# Nanobody variants against a bacterial PqqD family protein

The target is a PqqD family protein from bacteria.

Target sequence: MEQYPLKSKDTAHRTLGEEAVVVNFQSSFFYHLNPVGTFIWEHCDGEHTVAQIAAALTAEYQVTTQEAAQDCRQFIGELVTEGLLNWRSPRES

Starting nanobody, numbered sequentially along the chain: QVQLVESGGGLVQSGDSLRLSCTASGRIFSSYNLGWYRQAPGKRRELVADINSGGGTNYADSVKGRFTISRDNTKDTVYLQMNSLKPEDTAVYYCNAGHTYAFDDYWGKGTQVTVSS

Structure prediction before any mutation:
Amino acid sequence: MEQYPLKSKDTAHRTLGEEAVVVNFQSSFFYHLNPVGTFIWEHCDGEHTVAQIAAALTAEYQVTTQEAAQDCRQFIGELVTEGLLNWRSPRES
Amino acid sequence: QVQLVESGGGLVQSGDSLRLSCTASGRIFSSYNLGWYRQAPGKRRELVADINSGGGTNYADSVKGRFTISRDNTKDTVYLQMNSLKPEDTAVYYCNAGHTYAFDDYWGKGTQVTVSS
Repeated sequence: MEQYPLKSKDTAHRTLGEEAVVVNFQSSFFYHLNPVGTFIWEHCDGEHTVAQIAAALTAEYQVTTQEAAQDCRQFIGELVTEGLLNWRSPRES
Repeated sequence: QVQLVESGGGLVQSGDSLRLSCTASGRIFSSYNLGWYRQAPGKRRELVADINSGGGTNYADSVKGRFTISRDNTKDTVYLQMNSLKPEDTAVYYCNAGHTYAFDDYWGKGTQVTVSS
């Protein structure tokens, strides 16, 4: 089943340059994301699957497809666990 | 948001073994790179061992073959097994966690290891 990560309504975020700060207001959990983390975060818009985000990462940074897929899945999973992202059902339109 | 707490330090004799543990108060995800550093009085802090998010390990030449780093993500814990200890291993040992995708960088308060001759 394809999963579309989407920024949670309980999340505030701001991107300055290539770095984002993201905060869950319910838990106060936060990250100050580095450029690669910010790239992944910016693609978590409900319009990209994890696989599509990994492919975009591979195109932008010189990392292997396997590393990108594993790392994206792990990191996005962290963000969901901490309430910064939600999983959405695949879009039908 | 993560606080690291080291344990297992103490006073031992040359040739002895010790196992250090470092437990996180928050979650340590697989995306964290974990490490042990040490600092002796009057010296700069130096890397002892690290273990990256993929499980790859790296050791300082001075401890290679004697020390082993490992991680247990289910317990939010990183370990340092120290065998064949020498007086020059005497230092405060610090645990570190650094995120691959964030500027998160956490340090423990340290645990003293003293090795007498």

All structures and binding outcomes here come from computation, and none has been measured experimentally.

## 1. S31R

S31R, in CDR1, ranks lower than its parent, the best design so far, which here is the starting nanobody. The original serine hydrogen-bonds to E78 on a target helix. Arginine might seem a natural partner for a glutamate, but the variant cannot be placed reliably on the target, so its contacts are unknown. The long, charged side chain may fit this spot poorly. The replacement is dropped.

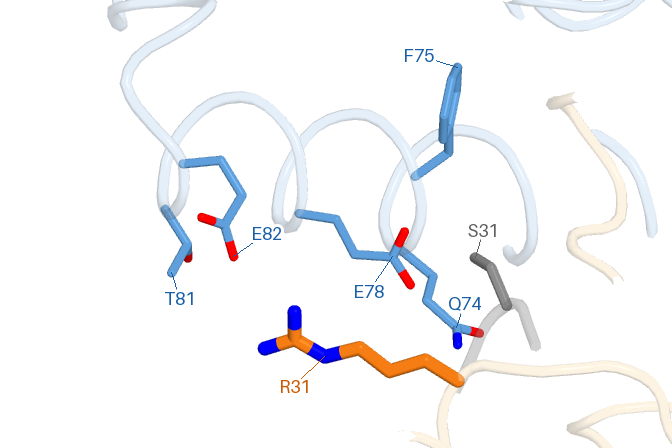
S31R is shown near target Q74, F75, E78, T81 and E82, with the old side chain in gray, the new one in orange and target residues in blue. Throughout, dashed lines are the polar contacts of just the one model drawn; the discussion ignores those that don't recur across predictions.

## 2. S30Y+H99I+T100N

S30Y+H99I+T100N ranks far lower than the parent. In the parent, binder S30 hydrogen-bonds to target Q74. In CDR3, H99 lies against target Y31 and F75 and hydrogen-bonds to E78, while the backbone of T100 bonds to target N34.

The variant has no dependable binding geometry. Isoleucine cannot supply the histidine's side-chain hydrogen bond, which is one possible cause, but the three effects cannot be separated. None of the replacements is kept.

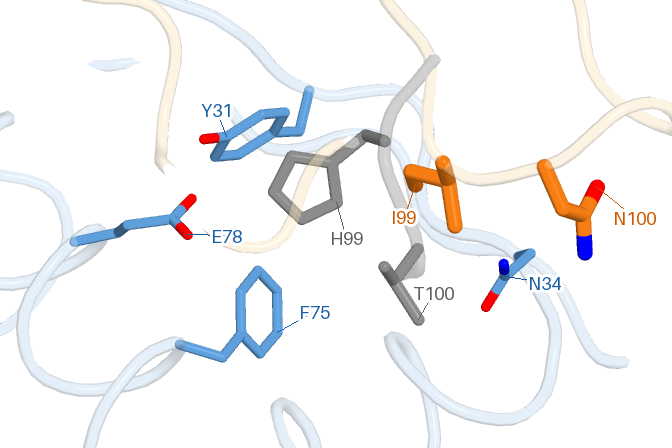
H99I and T100N are shown with target Y31, N34, F75 and E78, with the variant laid onto the parent's pose.

## 3. I28P+A102M+F103Y

Predicted affinity rises with I28P+A102M+F103Y. In CDR1, P28 meets target E82, whereas the isoleucine had no consistent partner. In CDR3, M102 keeps the alanine's contacts with target Y31 and L33 and also reaches F75, as suits a long, flexible side chain among nonpolar groups. Y103 preserves the phenylalanine's contacts with target E19, H32, L33 and N34, including the backbone pairing with H32. It also touches P35, and its hydroxyl allows a hydrogen bond to E19.

Binder R27 trades its salt bridge with target E82 for contacts with target F29, F30 and Y31. The bond from binder S31 to E78 is lost, as is the contact of H99 with target Y31. Fuller packing and the new bond to E19 may outweigh these losses, though no single replacement can be credited. This variant becomes the parent.

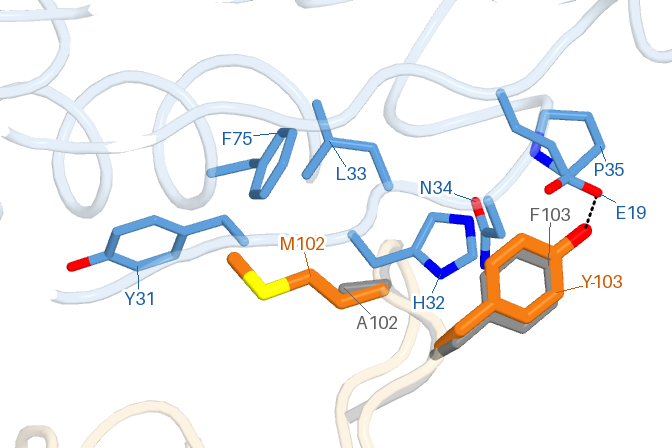
F103Y and A102M are shown with target E19, Y31, H32, L33, N34, P35 and F75.

## 4. S30L+S31L+T100K+D105N

S30L+S31L+T100K+D105N is predicted to stabilize the complex. In this parent, binder S30 has no regular contact and S31 rests against target E78. Now L30 lies against target Q74, and L31 covers D71, Q74 and F75. Leucine can bury both the aromatic ring and the aliphatic parts of polar side chains along this helix.

K100 retains the backbone bond to target N34 and adds salt bridges with E67 and D71, acidic residues that threonine could not pair with in this way. Position 105 stays out of the interface. Binder R27 regains its salt bridge with E82 while leaving target F29, and binder Q1 loses hold of target F30. Both packing and charge pairing plausibly contribute, and all four replacements carry forward.

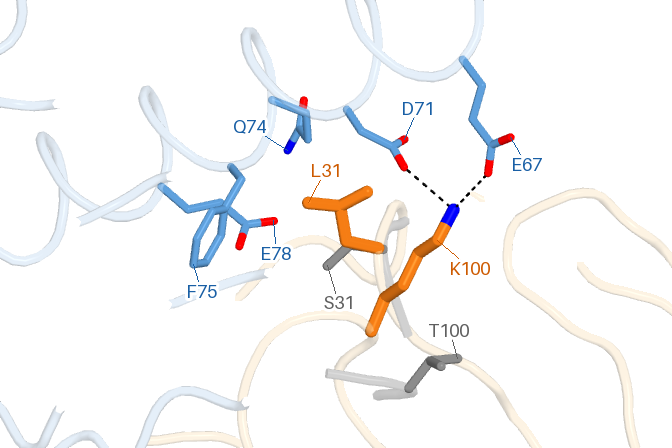
S31L and T100K are shown with target E67, D71, Q74, F75 and E78, with the old binder laid onto the new pose.

## 5. Y101L

Y101L leaves the ranking essentially unchanged. The CDR3 tyrosine sits between two target helices, touching V36, G37 and I40 on one and D71 and F75 on the other. It also hydrogen-bonds to D71 and pairs its backbone with N34.

Leucine keeps the backbone bond and the contacts with V36 and F75, while binder K100 settles against D71. This suggests that a smaller hydrophobic side chain is enough and that the tyrosine's bond to D71 is dispensable. The parent stays, with Y101.

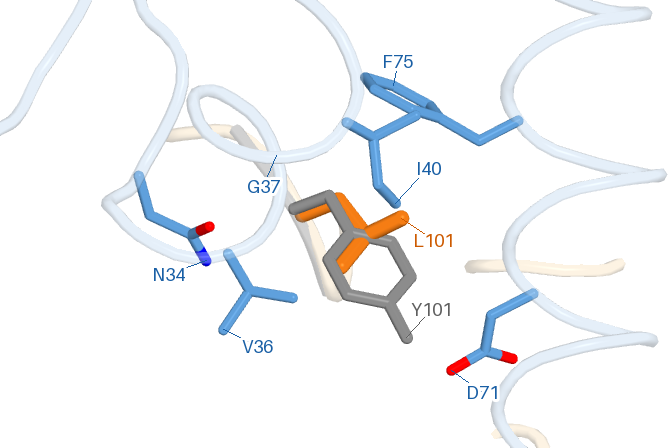
Y101L is shown with target N34, V36, G37, I40, D71 and F75.

## 6. H99Y

With H99Y, predicted affinity falls sharply. Tyrosine still touches target F75 but loses the histidine's hydrogen bond to E78. CDR1 contacts change too: binder R27 loses its salt bridge with E82 and moves to target F29 and Y31, L30 leaves Q74, and L31 exchanges D71 for E78.

The larger ring apparently cannot reproduce the histidine's bonding geometry, and the disturbance seems to spread to the neighboring loop. H99 is retained.

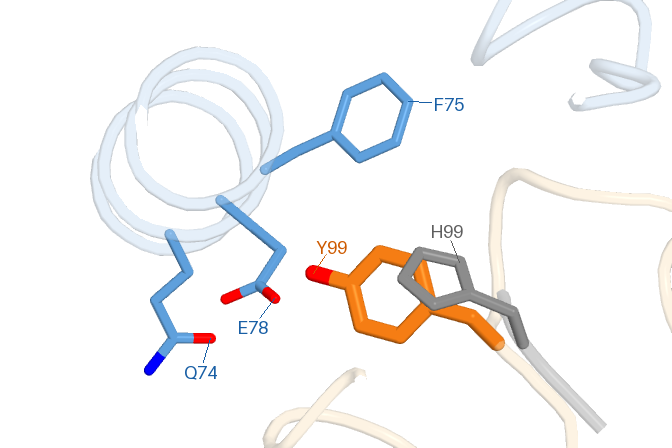
H99Y is shown with target Q74, F75 and E78.

## 7. P28G+L30S+L31N+Y101F

The variant P28G+L30S+L31N+Y101F ranks far below the parent. G28 gives up the proline's faint contact with target Q74, and S30 only grazes that residue. N31 hydrogen-bonds to target E78 but loses the leucine's coverage of D71, Q74 and F75. F101 keeps the tyrosine's packing and backbone bond without the hydrogen bond to D71, and binder K100 loses its salt bridge with E67.

Since Y101L tolerates losing the same bond to D71, the smaller, less hydrophobic CDR1 side chains are the likelier cause. Glycine may also loosen the loop. The parent is unchanged.

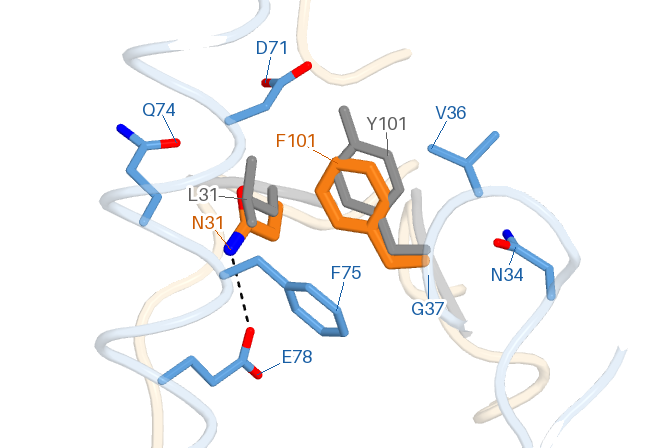
Y101F and L31N are shown with target N34, V36, G37, D71, Q74, F75 and E78.

## 8. H99N

H99N is predicted to destabilize the complex. Like tyrosine, asparagine stays against target F75 without bonding to E78. Binder L30 slips from target Q74 to T81, and L31 loses D71 and Q74, while the binder's Q1 and R27 pick up target F30 and F29, respectively.

A larger and a smaller side chain thus both lose the same bond and unsettle CDR1, although each can donate a hydrogen bond. Histidine's particular shape probably matters, and it stays.

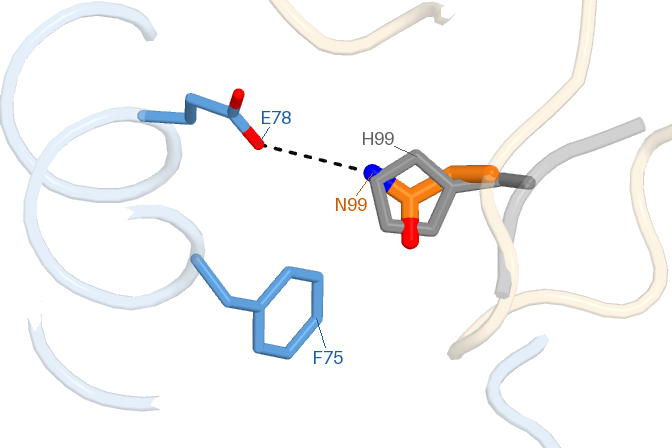
H99N is shown with target F75 and E78.

## 9. R27L+P28Q+L30M+Y101P

R27L+P28Q+L30M+Y101P brings a large fall in predicted affinity. The variant's placement is too uncertain to read contacts from, including whether Q28 and M30 still reach target Q74.

Chemistry offers two candidate causes. Leucine cannot form the salt bridge from binder R27 to target E82. Proline lacks a backbone NH and restricts the chain at position 101, where the parent pairs with the backbone of target N34. Neither is tested alone, and the variant is discarded.

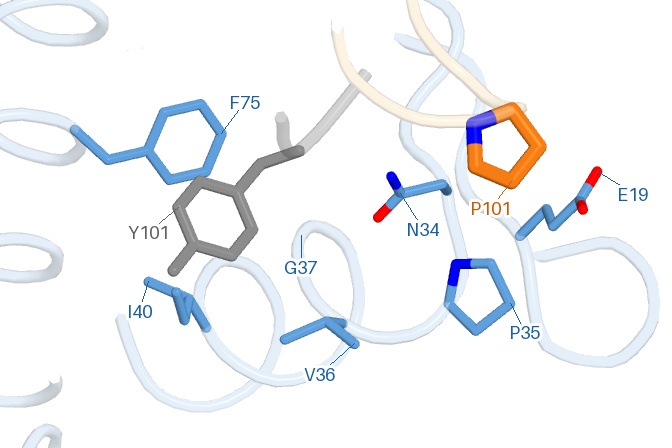
Y101P is shown with target E19, N34, P35, V36, G37, I40 and F75, with the variant laid onto the parent's pose.

## 10. L30K+Y101R+Y103G

For L30K+Y101R+Y103G, the ranking is much lower than the parent's. K30 leaves target Q74 and only brushes T81 and E82. R101 forms a salt bridge with target D71 and keeps most of the tyrosine's contacts, apart from I40. G103 preserves the backbone pairing with target H32 but loses all the ring's packing and the bond to E19.

Binder L31 also slides from D71 and Q74 toward E78 and E82, and R27 loses its salt bridge. The missing ring and displaced CDR1 may cost more than the new charge pair returns. Nothing carries forward.

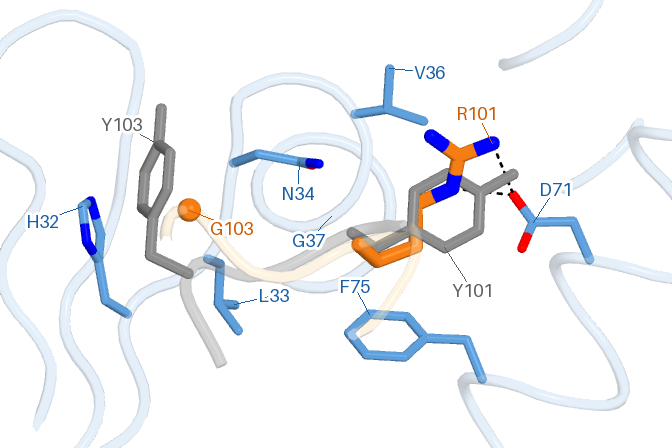
Y101R and Y103G are shown with target H32, L33, N34, V36, G37, D71 and F75.

## 11. R27S+L30Q+L31G+Y101M

R27S+L30Q+L31G+Y101M is predicted to destabilize the complex greatly. S27 makes a hydrogen bond to target E82 in place of a salt bridge. Q30 and G31 make only glancing contact with the helix that the leucines covered. M101 reproduces the tyrosine's packing and backbone bond but not its bond to D71, and binder K100 loses its pairing with target E67.

As in variant 7, position 101 remains well filled while CDR1 loses its grip, which points tentatively to CDR1. The parent stands.

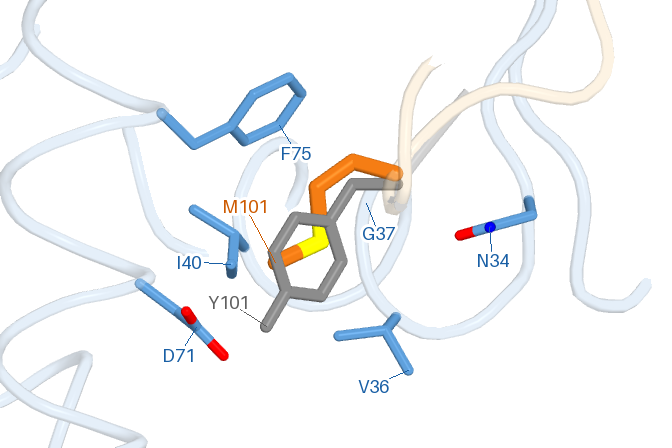
Y101M is shown with target N34, V36, G37, I40, D71 and F75.

## 12. G54S

G54S, in CDR2, ranks about level with the parent. The glycine has no lasting contact, and serine only just reaches target E67. This position appears too peripheral for a small addition to matter, and G54 remains.

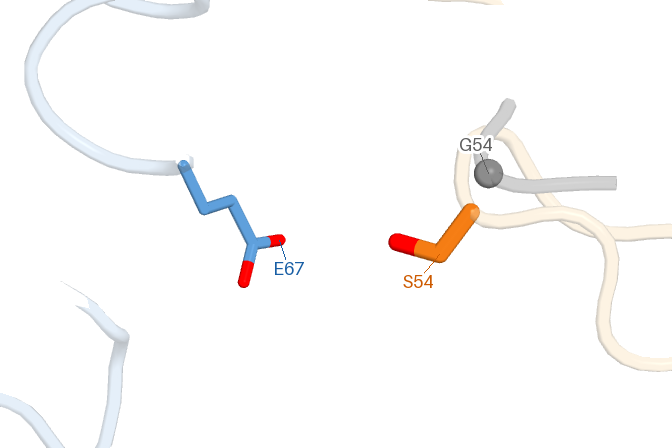
G54S is shown with target E67.

## 13. Y32L

Y32L, in CDR1, ranks higher than the parent. Neither the tyrosine nor the leucine contacts the target consistently, so direct interactions do not explain the gain. The differences lie nearby: binder R27 now rests against target E78 and forms a salt bridge with it, and P28 also meets E78.

The smaller side chain may let CDR1 settle more favorably against the helix. This variant becomes the parent.

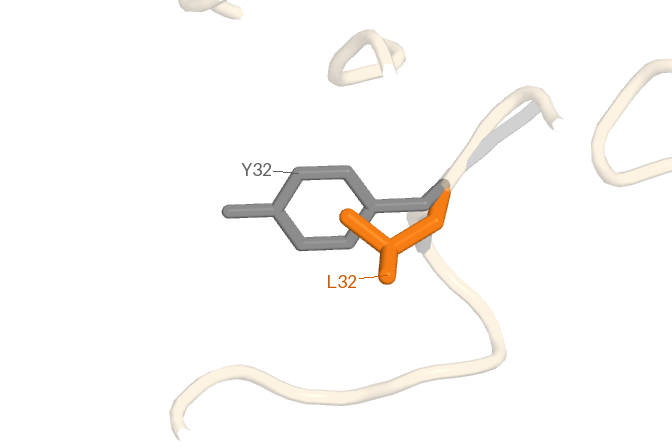
Y32L is shown with no target residue close enough to be drawn.

## 14. N52T+Y101L+D104E

Predicted affinity holds roughly steady with N52T+Y101L+D104E. CDR2 position 52 remains clear of the target. E104 skims target F30 and Y31, which the shorter aspartate does not regularly reach in this parent, and binder L30 gains a contact with target Q70.

L101 keeps the backbone bond to target N34 and touches V36, G37 and F75, losing I40 and D71. Leucine again seems an adequate substitute, but the parent is retained.

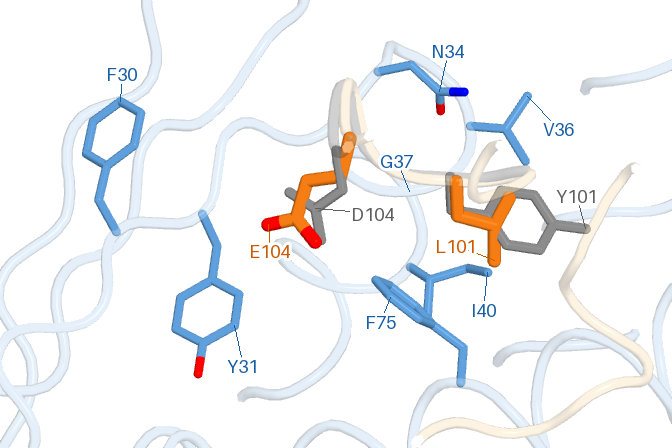
Y101L and D104E are shown with target F30, Y31, N34, V36, G37, I40 and F75.

## 15. S53T+G98E+Y101L

S53T+G98E+Y101L makes no appreciable difference to the ranking. Positions 53 in CDR2 and 98 in CDR3 have no stable target contact before or after. L101 sits as in variant 14, and binder Q1 loses its contact with target F29. The main interactions survive, which probably explains the tolerance. These replacements are not adopted.

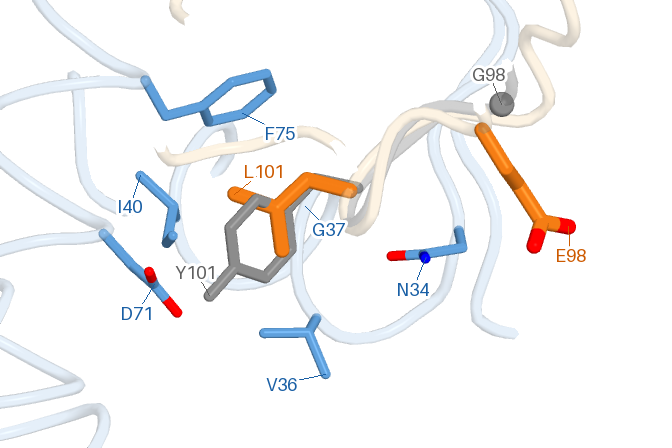
Y101L and G98E are shown with target N34, V36, G37, I40, D71 and F75.

## 16. R27Y+L30M+L31F+Y103F

A steep drop in predicted affinity follows R27Y+L30M+L31F+Y103F. Y27 loses the arginine's salt bridge with target E78 and its contact with E82, only lightly meeting F75 and E78. M30 and F31 touch the same target residues as the leucines. F103 keeps the ring's packing and backbone pairing and adds target P35, but cannot hydrogen-bond to E19. Binder H99 and K100 also lose close packing with E78 and D71, respectively.

The lost polar interactions with target glutamates are plausible causes, though a poorer fit of M30 or F31 cannot be excluded. The parent is kept.

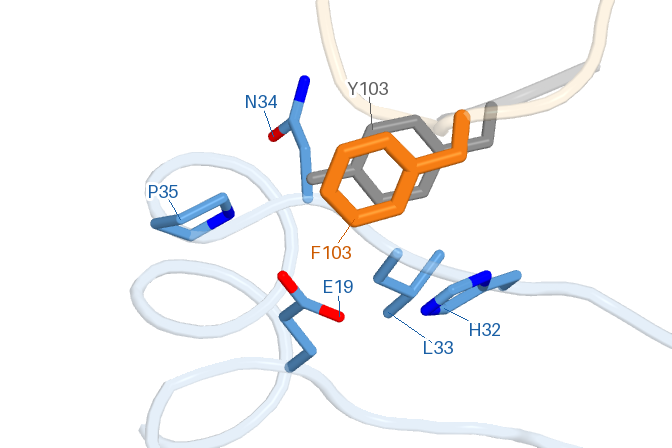
Y103F is shown with target E19, H32, L33, N34 and P35.

## The resulting design

The best design is variant 13, which carries I28P+S30L+S31L+Y32L+T100K+A102M+F103Y+D105N. It ranks far higher than the starting nanobody, and its interface is predicted with confidence.

Final sequence: QVQLVESGGGLVQSGDSLRLSCTASGRPFLLLNLGWYRQAPGKRRELVADINSGGGTNYADSVKGRFTISRDNTKDTVYLQMNSLKPEDTAVYYCNAGHKYMYDNYWGKGTQVTVSS

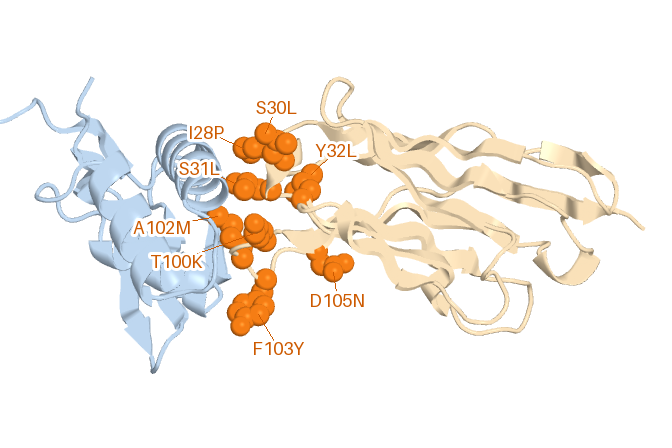
The whole final complex is shown with the target in pale blue, the binder in pale orange and side chains that differ from the start as orange spheres.

## What the target wants from a binder

The predictions favor a CDR3 whose backbone bonds to target N34 through positions 100 and 101 and to target H32 through position 103. Histidine is preferred at 99, where it touches target F75 and bonds to E78. Position 101 takes tyrosine or leucine about equally well, between target V36 and F75. The best design also has lysine at 100 for target E67 and D71, methionine at 102 for target Y31, L33 and F75, and tyrosine at 103 for target E19. These three arrive in groups, so their individual value is less certain.

In CDR1, the predictions favor leucines at 30 and 31 against target D71, Q74 and F75, and arginine at 27 beside target E78 and E82, with proline at 28. This evidence also comes mostly from combined replacements. Leucine at 32 helps by itself, apparently indirectly. The CDR2 replacements tried offer no predicted gain.

The clearest things to avoid are tyrosine or asparagine at binder position 99 and arginine at 31, each of which ranks lower on its own. Removing R27, putting glycine or polar residues in place of L30 and L31, placing proline at 101 and stripping the ring from 103 are also suspect, though each is seen only within a combination that ranks far lower.